# Mutating a nanobody against a VapC family toxin

The target is a VapC family toxin from a type II toxin-antitoxin system of Bacteroidota, and the sequence used may be one domain of the protein. The binder is a 123-residue nanobody, a single antibody domain with three variable loops, CDR1 to CDR3.

Target sequence: MRYTQAHLKNQIDFWKNVFKEIIILSLDETCVDTAVLINANLKRKRKQIDLADLLIASTAVSNNLPLVTLNRKHFDRIDELSILD

Starting nanobody sequence: QVKLEESGGGSVQAGGSLRLSCAASGHISSNALMGWFRQVPGKEREGVARILRIDDNTWYADSVRDRFTISQDNAKNTVYLQMNSLKLEDTAIYYCTLLQPDPNRPGSPIYVWGQGTQVTVSS

A model of the two together, with the target as the first chain:
Amino acid sequence: MRYTQAHLKNQIDFWKNVFKEIIILSLDETCVDTAVLINANLKRKRKQIDLADLLIASTAVSNNLPLVTLNRKHFDRIDELSILD
Amino acid sequence: QVKLEESGGGSVQAGGSLRLSCAASGHISSNALMGWFRQVPGKEREGVARILRIDDNTWYADSVRDRFTISQDNAKNTVYLQMNSLKLEDTAIYYCTLLQPDPNRPGSPIYVWGQGTQVTVSS
Repeated sequence: MRYTQAHLKNQIDFWKNVFKEIIILSLDETCVDTAVLINANLKRKRKQIDLADLLIASTAVSNNLPLVTLNRKHFDRIDELSILD
Repeated sequence: QVKLEESGGGSVQAGGSLRLSCAASGHISSNALMGWFRQVPGKEREGVARILRIDDNTWYADSVRDRFTISQDNAKNTVYLQMNSLKLEDTAIYYCTLLQPDPNRPGSPIYVWGQGTQVTVSS
């Protein structure tokens, strides 16, 4: 999951150090395949979610990572996804 | 454990056609996504075509759209890639892929790759 992009006057060095410690995951074709699989299941159950949430969840699932989110209700319908509160 | 076996690769002149087959052995979920990637040695693999088992929805790379057709025979657990109007740029190793839910770990889908089959297009 990639979230942090910030441009602040006195925070440039802080964010450089944060980025050194963050693994940024790209949305590659295997992540997209995972999204197709998840979306097909959600569509069949009539529980579709928006595209951004689907891609976030699919990236986590494809990389065998849990998702940390404040918006559990956006993601709890996804059986393949592990969610950490 | 699912295994994928590709066949149908070979050499063909530019403008020609080939048909690749991929047979899956083992259990295949109705929610399985099958498809093809290709790789030129020294370059990254790229997706070519996908097909969703349950509804036959298909997706293609822009570079092969209108020239390649993916199809499936679910009774044989087999997908096909019909490659028409082949170009020199289509020369690659073609890999069959399968993504499906893991029956032993429902939250962790399984991504399986075949051994690959060579396609060589010459002028």

Residues are numbered sequentially along each chain, without an antibody numbering scheme. The target's site comprises a helical stretch from Glu29 to Arg44, helical Val61 and Ser62, and loop residues at Asn64 and from Asp79 to Ser82.

All structures and effects on binding described here are computed from predicted models of the interface, and none is measured. Each candidate is made from, and compared with, the best design so far, called the parent. The first parent is the starting nanobody, which the modelling cannot place reliably on the target.

## Candidate 1: R50T

On this prediction, R50T would make binding weaker. The mutation replaces a long, positively charged side chain in CDR2 with a short, neutral one. Neither version settles into a dependable pose, so no particular contact explains the decline. The parent keeps Arg50.

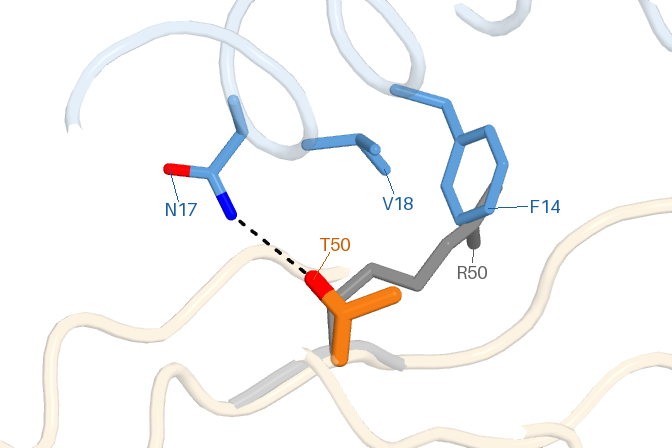
R50T near target Phe14, Asn17 and Val18, with the old binder laid onto the new pose; in all close-ups the old side chain is gray, the new one orange and target residues blue. These views use one predicted model apiece and draw its polar contacts as dashes; some don't hold up in repeat predictions, and the text doesn't count them.

## Candidate 2: S108N

With S108N, affinity for the target will probably stay put. Serine and asparagine are both small and polar, and the new CDR3 side chain finds no lasting partner on the target. The mutation is not carried forward.

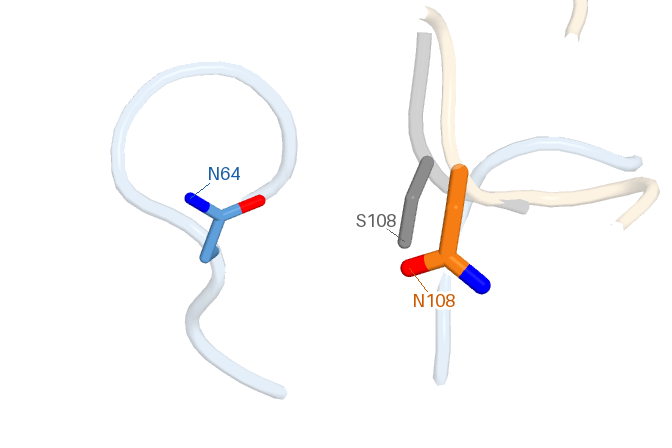
S108N beside target Asn64.

## Candidate 3: R50H and G107I

With R50H and G107I, predicted binding comes out weaker than for the parent. Histidine gives up most of the positive charge at position 50, while isoleucine puts a branched side chain on a flexible CDR3 position. The pose remains uncertain and the effects cannot be separated. Both are discarded.

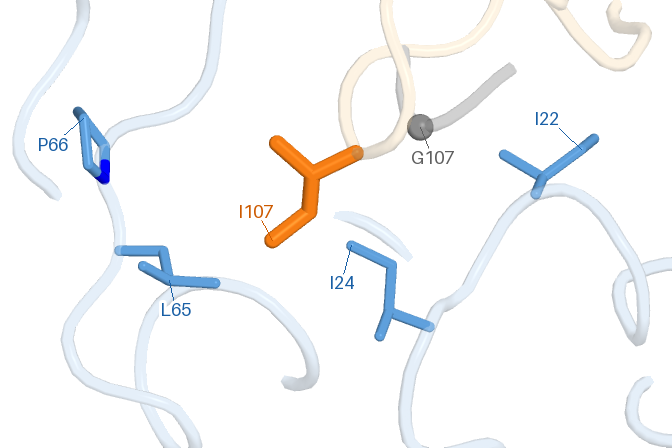
G107I with target Ile22, Ile24, Leu65 and Pro66, the old binder laid onto the new pose.

## Candidate 4: L99W and P109R

If L99W and P109R are engineered into this binder, the target is expected to find it a looser partner. CDR3 gains a bulky indole and trades a rigid proline for a flexible, charged arginine. With no trustworthy pose before or after, the cause is unclear, and the parent stands.

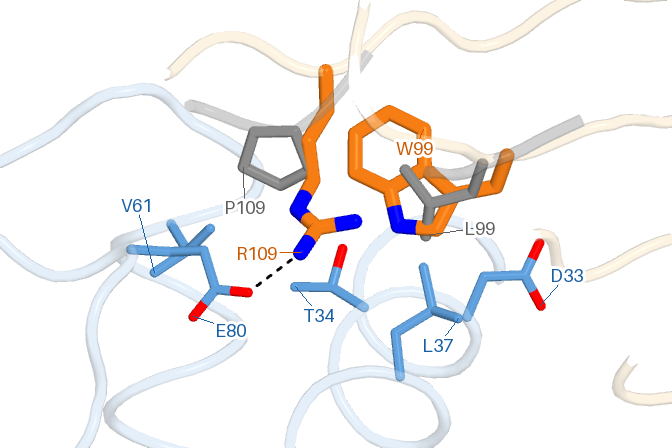
L99W and P109R with target Asp33, Thr34, Leu37, Val61 and Glu80.

## Candidate 5: L52A and Y111A

Versus the parent, the L52A and Y111A candidate is predicted to bind worse. A leucine in CDR2 and a tyrosine in CDR3 both shrink to methyl groups. This removes surface that could be buried, although the still unsettled pose reveals no specific loss. Neither mutation is kept.

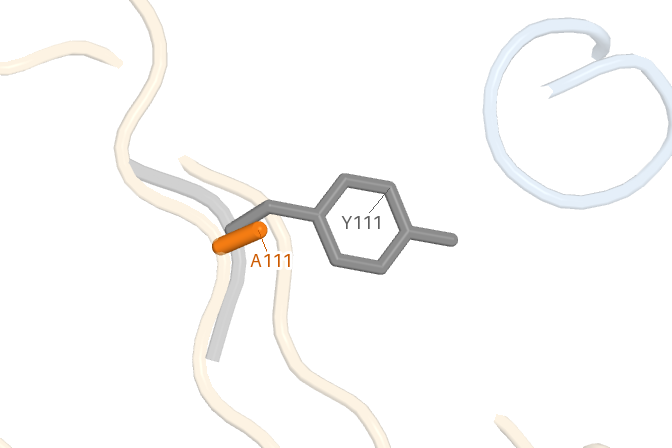
Y111A, with the old binder laid onto the new pose and no target residue close enough to draw.

## Candidate 6: L99F

In the L99F variant, the modelled association with the target is stronger than in the parent. The nanobody now takes up a defined position, with Phe99 of CDR3 lying against target Thr30, Asp33, Thr34 and Leu37.

Residues three or four apart share one face of a helix, and a flat ring can cover that face across successive turns. Phenylalanine probably fits this surface better than leucine does. The larger tryptophan brought no such gain in candidate 4, but P109R clouds that comparison. The L99F design becomes the parent.

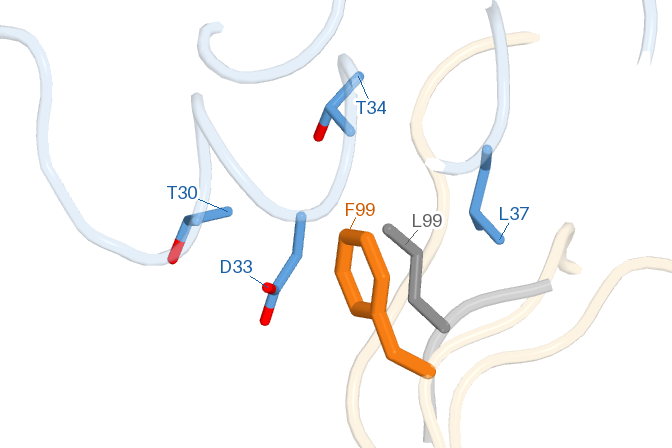
L99F with target Thr30, Asp33, Thr34 and Leu37.

## Candidate 7: P101F and Y111R

On this prediction, P101F and Y111R together would make binding stronger. In CDR3, Pro101 only grazes target Leu37, whereas Phe101 nestles against Leu37, Ile38, Val61 and Glu80, a largely hydrophobic patch suited to an aromatic ring. Tyr111 rests on target Thr30 and Asp33 and hydrogen-bonds to the latter. Arg111 exchanges these contacts for a salt bridge with Asp33.

Elsewhere, binder Asn31 gains a hydrogen bond to target Asn41, and binder Pro109 shifts from Leu37 to Val61. Better burial and charge pairing are both plausible contributors, and this candidate cannot divide the credit. Both mutations enter the parent.

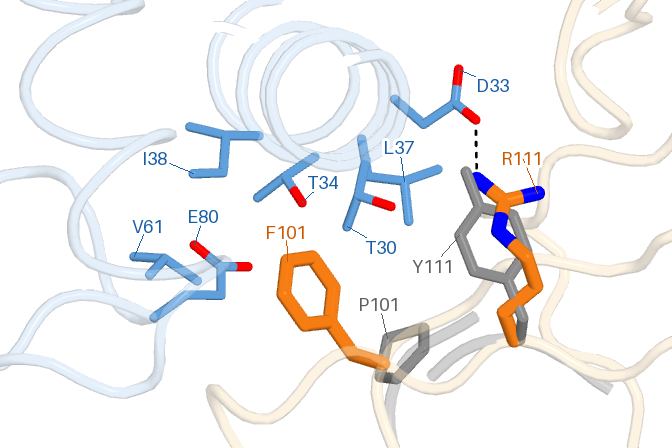
P101F and Y111R with target Thr30, Asp33, Thr34, Leu37, Ile38, Val61 and Glu80.

## Candidate 8: R50K

In the event of R50K, predicted affinity stays about where it is. Binder Arg50 forms salt bridges with target Glu29 and Asp33 and leans against Asp33. Lysine preserves the bridges and lies along both acidic residues. A positive charge on a long side chain seems sufficient here. With nothing gained, the parent retains arginine.

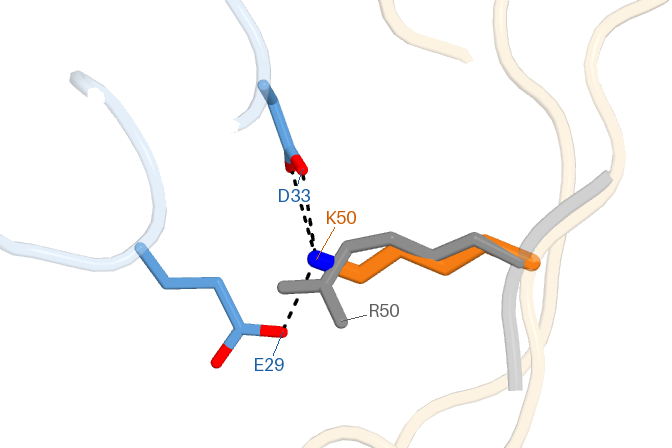
R50K with target Glu29 and Asp33.

## Candidate 9: R111V

With R111V, computed binding comes out far weaker than for the parent. Short, uncharged valine cannot replace the salt bridge to target Asp33 and makes no persistent contact. The disruption also reaches CDR2: Arg50 loses its bridge to Glu29 and its packing against Asp33, and Trp59 leaves target Val36. Arg111 may therefore help seat the whole nanobody, and it stays.

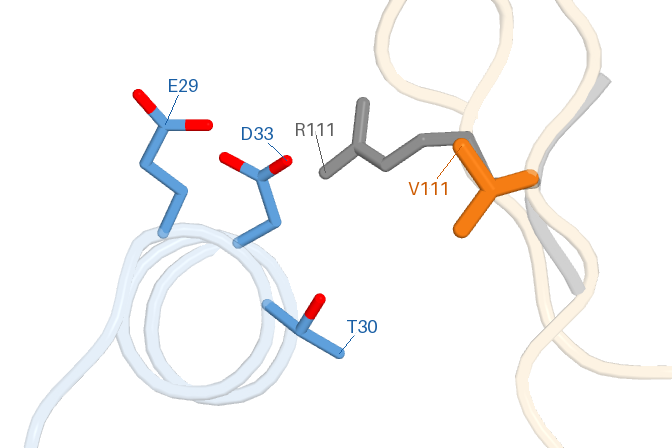
R111V with target Glu29, Thr30 and Asp33.

## Candidate 10: R111A

If R111A is introduced, the target is predicted to find the nanobody a looser partner. The bridge from position 111 to target Asp33 again disappears, along with the close fit of binder Arg50 against Asp33 and of Pro109 against Val61.

The shared loss suggests that the charge pair matters. Alanine costs less than valine, perhaps because a branched side chain also disturbs the loop, but that is uncertain. The parent is unchanged.

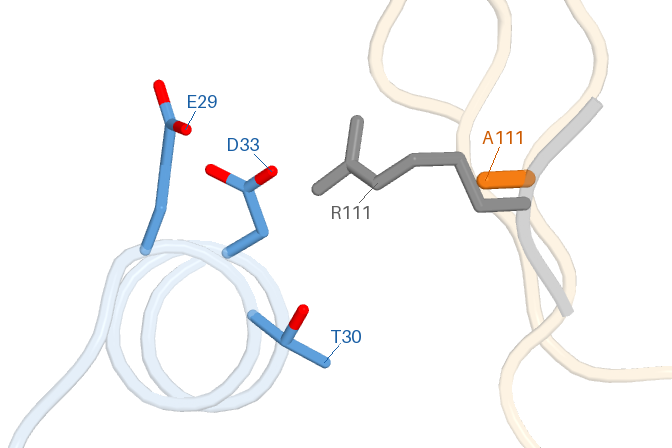
R111A with target Glu29, Thr30 and Asp33.

## Candidate 11: L52F and R111K

Versus the parent, the L52F and R111K candidate is expected to bind far worse. In the parent, Leu52 sits against target Val36 and Arg111 pairs with Asp33. After mutation, the complex no longer has a reliable pose.

Phenylalanine may crowd Val36, or lysine may fail to reproduce the reach and hydrogen-bonding geometry of arginine. Either or both could be responsible, so the tolerance for lysine at position 50 cannot be assumed at 111. Both are set aside.

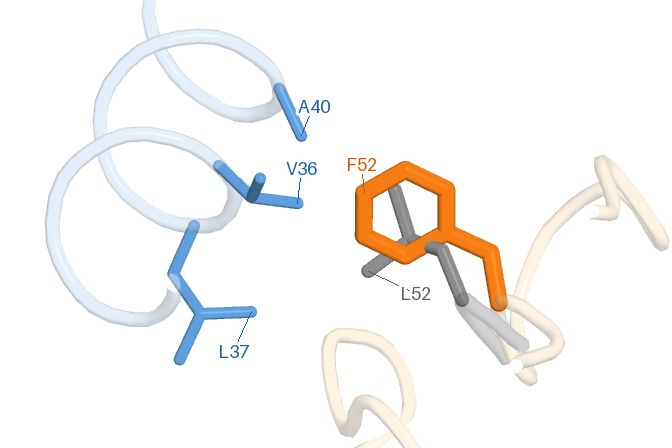
L52F with target Val36, Leu37 and Ala40.

## Candidate 12: A32R and G107A

In the A32R and G107A variant, predicted binding is about as strong as in the parent. Position 32 in CDR1 merely brushes target Leu37 as either residue. Gly107 skims Val61, Asn64 and Glu80, while Ala107 makes firmer contact with Glu80. That small addition yields no net benefit in this pair, and neither mutation is adopted.

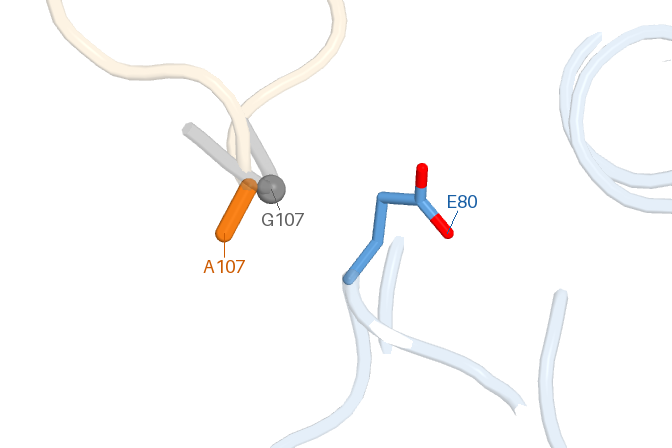
G107A beside target Glu80.

## Candidate 13: G107K

On this prediction, G107K would make binding stronger. The glancing contacts of glycine give way to a lysine lying against target Glu80, although no salt bridge is seen.

Alanine also reaches Glu80, so that contact alone may not explain the gain. The longer side chain could bury more surface, and its positive charge may be attracted to the acidic loop containing Asp79 and Glu80. Lys107 joins the parent.

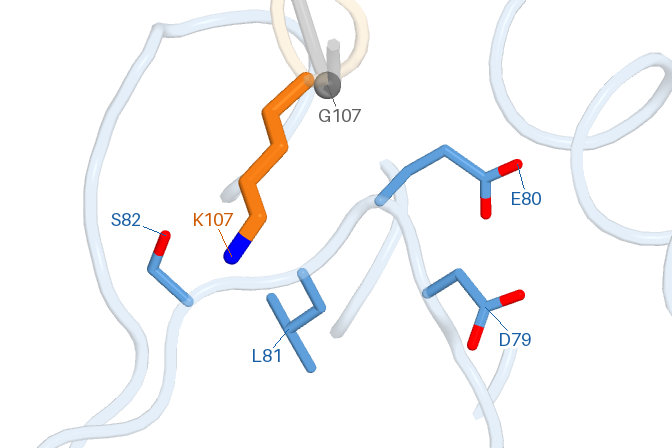
G107K with target Asp79, Glu80, Leu81 and Ser82.

## Candidate 14: R50Y

In the event of R50Y, affinity will probably decrease. In the present parent, Arg50 presses against target Asp33 and forms a salt bridge with it. Tyrosine is large but neutral, and hardly reaches Asp33. Taken with the lysine result and the earlier threonine and histidine candidates, this suggests that position 50 needs charge more than bulk. Arginine is retained.

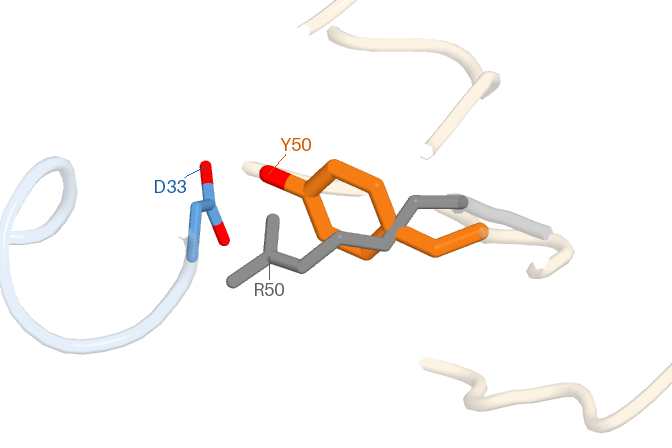
R50Y beside target Asp33.

## Candidate 15: P106G and P109N

With P106G and P109N, modelled binding comes out far weaker than for the parent. Position 106 stays at the fringe of target Glu80. Pro109 fits against Val61 and Ser62, whereas Asn109 has only faint contact with these and with Thr30 and Thr34. Binder Ser108 loses its hydrogen bond to target Asn64, although Phe101 gains contact with Thr34.

Proline restricts the backbone, so removing both may loosen CDR3, and asparagine is a poor chemical match for Val61. The individual costs are unknown. Both prolines stay.

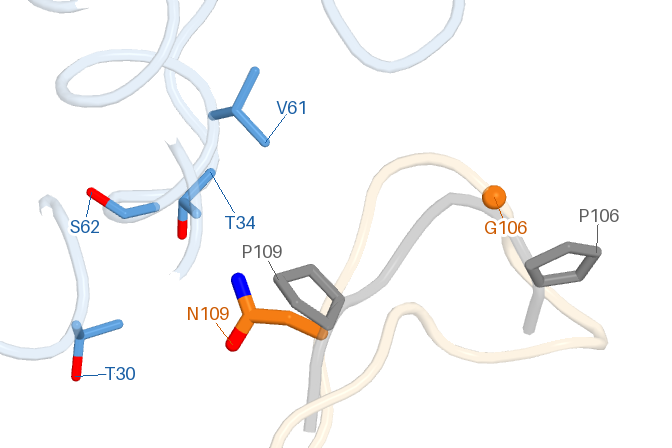
P109N and P106G with target Thr30, Thr34, Val61 and Ser62, the old binder laid onto the new pose.

## Candidate 16: R50K with Lys107 present

If R50K is made in the current parent, the target is expected to find it an essentially unchanged partner. Arg50 engages target Asp33, while Lys50 lies against both Glu29 and Asp33 and pairs with their charges. The additional salt bridge brings no clear advantage, possibly because exposed ion pairs compete with water. Arg50 remains.

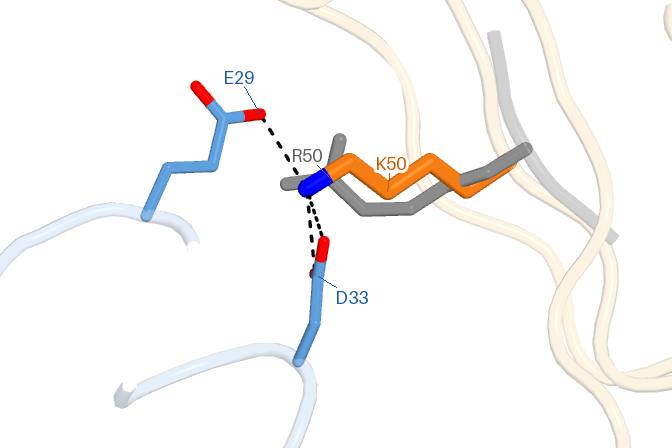
R50K with target Glu29 and Asp33.

## Candidate 17: Q100L

Versus the parent, Q100L is predicted to bind about equally well. Although it lies between Phe99 and Phe101, position 100 only skirts target Leu37 as either glutamine or leucine. Added hydrophobicity presumably does little where it is not buried. A new hydrogen bond from the backbone of binder Gly47 to target Glu29 does not tip the balance, and Gln100 is kept.

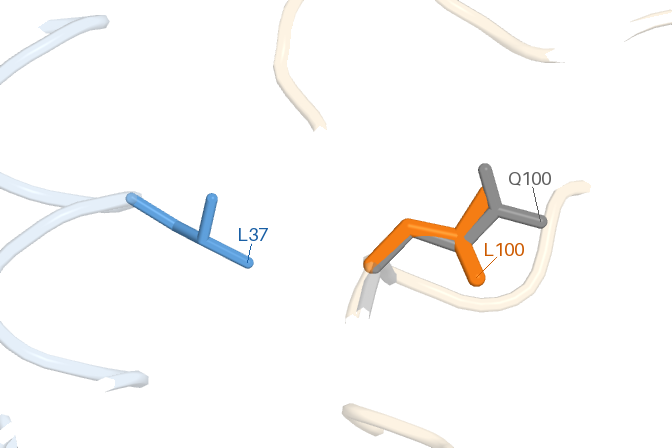
Q100L beside target Leu37.

## Candidate 18: F99A

In the F99A variant, the computed association is far weaker than in the parent. The ring that covers target Thr30, Asp33, Thr34 and Leu37 is gone, leaving a methyl group in slight contact with Leu37. Binder Asn31 also loses its packing against Leu37 and its hydrogen bond to that residue's backbone, while Ile54 parts from target Arg44.

Together with L99F, this points to Phe99 as an anchor that helps position the other loops. It stays in the parent.

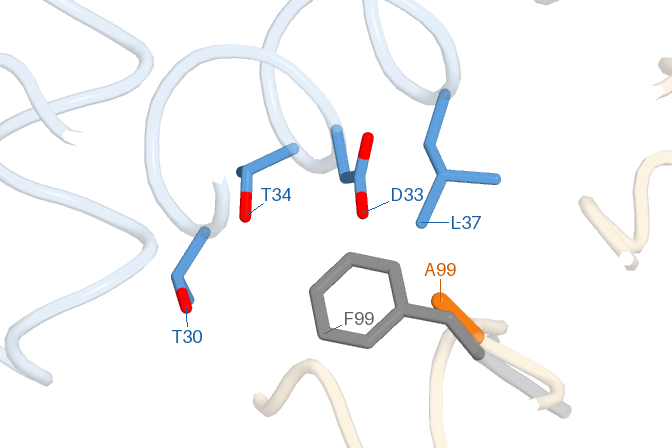
F99A with target Thr30, Asp33, Thr34 and Leu37.

## Candidate 19: I54V and P106R

On this prediction, I54V and P106R would make binding weaker. Ile54 in CDR2 rests against target Arg44, and valine, one carbon shorter, fails to maintain that contact. Arg106 loses the light touch that proline has on Glu80 and forms no salt bridge despite its charge. Reduced packing, a less constrained loop or both may account for the result. Neither mutation is kept.

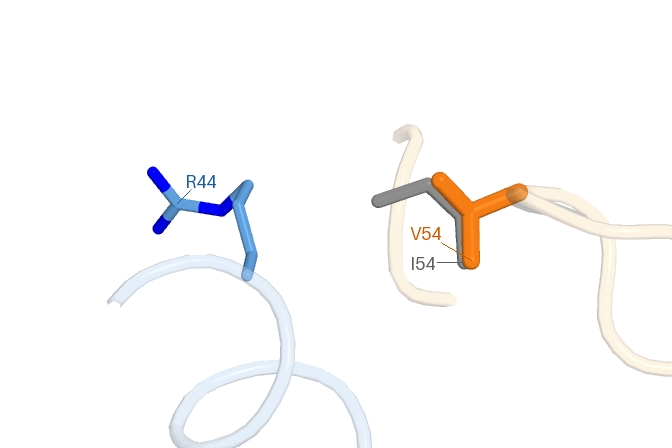
I54V beside target Arg44.

## The final design

The best design is candidate 13, which carries L99F, P101F, G107K and Y111R, all in CDR3. It is predicted to bind far better than the starting nanobody, with moderate confidence in the modelled interface.

Final nanobody sequence: QVKLEESGGGSVQAGGSLRLSCAASGHISSNALMGWFRQVPGKEREGVARILRIDDNTWYADSVRDRFTISQDNAKNTVYLQMNSLKLEDTAIYYCTLFQFDPNRPKSPIRVWGQGTQVTVSS

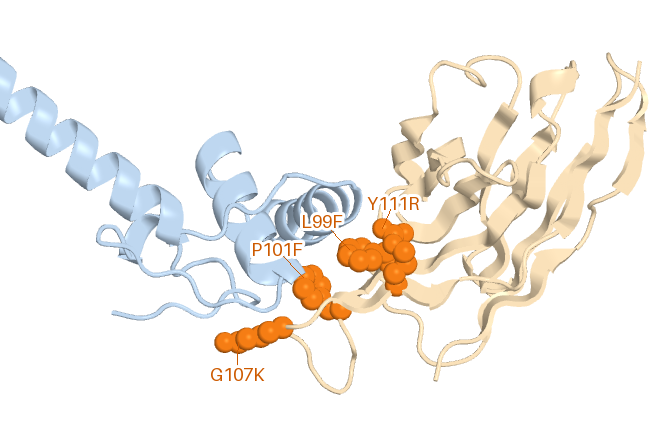
The final complex, with the target pale blue, the binder pale orange and side chains that differ from the start as orange spheres.

## What this target wants from a binder

The predictions favor aromatic packing around target Leu37 combined with positive charge at Asp33. Binder Phe99 has the clearest support, outperforming both leucine and alanine. Phe101 extends the covered surface to Ile38, Val61 and Glu80, although its contribution is never isolated. Target Asp33 is best met by arginine at binder position 111 and either arginine or lysine at 50. Lysine at 107 is favored beside the acidic Glu80 loop.

Around this core, the modelled binder places Leu52 and Trp59 against Val36, Ile54 against Arg44, Pro109 against Val61 and Ser62, Leu33 against Asp33, and framework Phe37 against Glu29. Binder Asn31 hydrogen-bonds to Asn41 and the Leu37 backbone, and Ser108 to Asn64. These contacts seem worth preserving, though most are not tested individually.

The predictions argue against stripping the ring from position 99, neutralizing position 50 or putting a small neutral residue at 111. They also disfavor replacing Pro106 and Pro109 together, pairing L52F with R111K, and pairing I54V with P106R. Little appears to be gained by added hydrophobicity at position 100, which stays at the edge of the interface.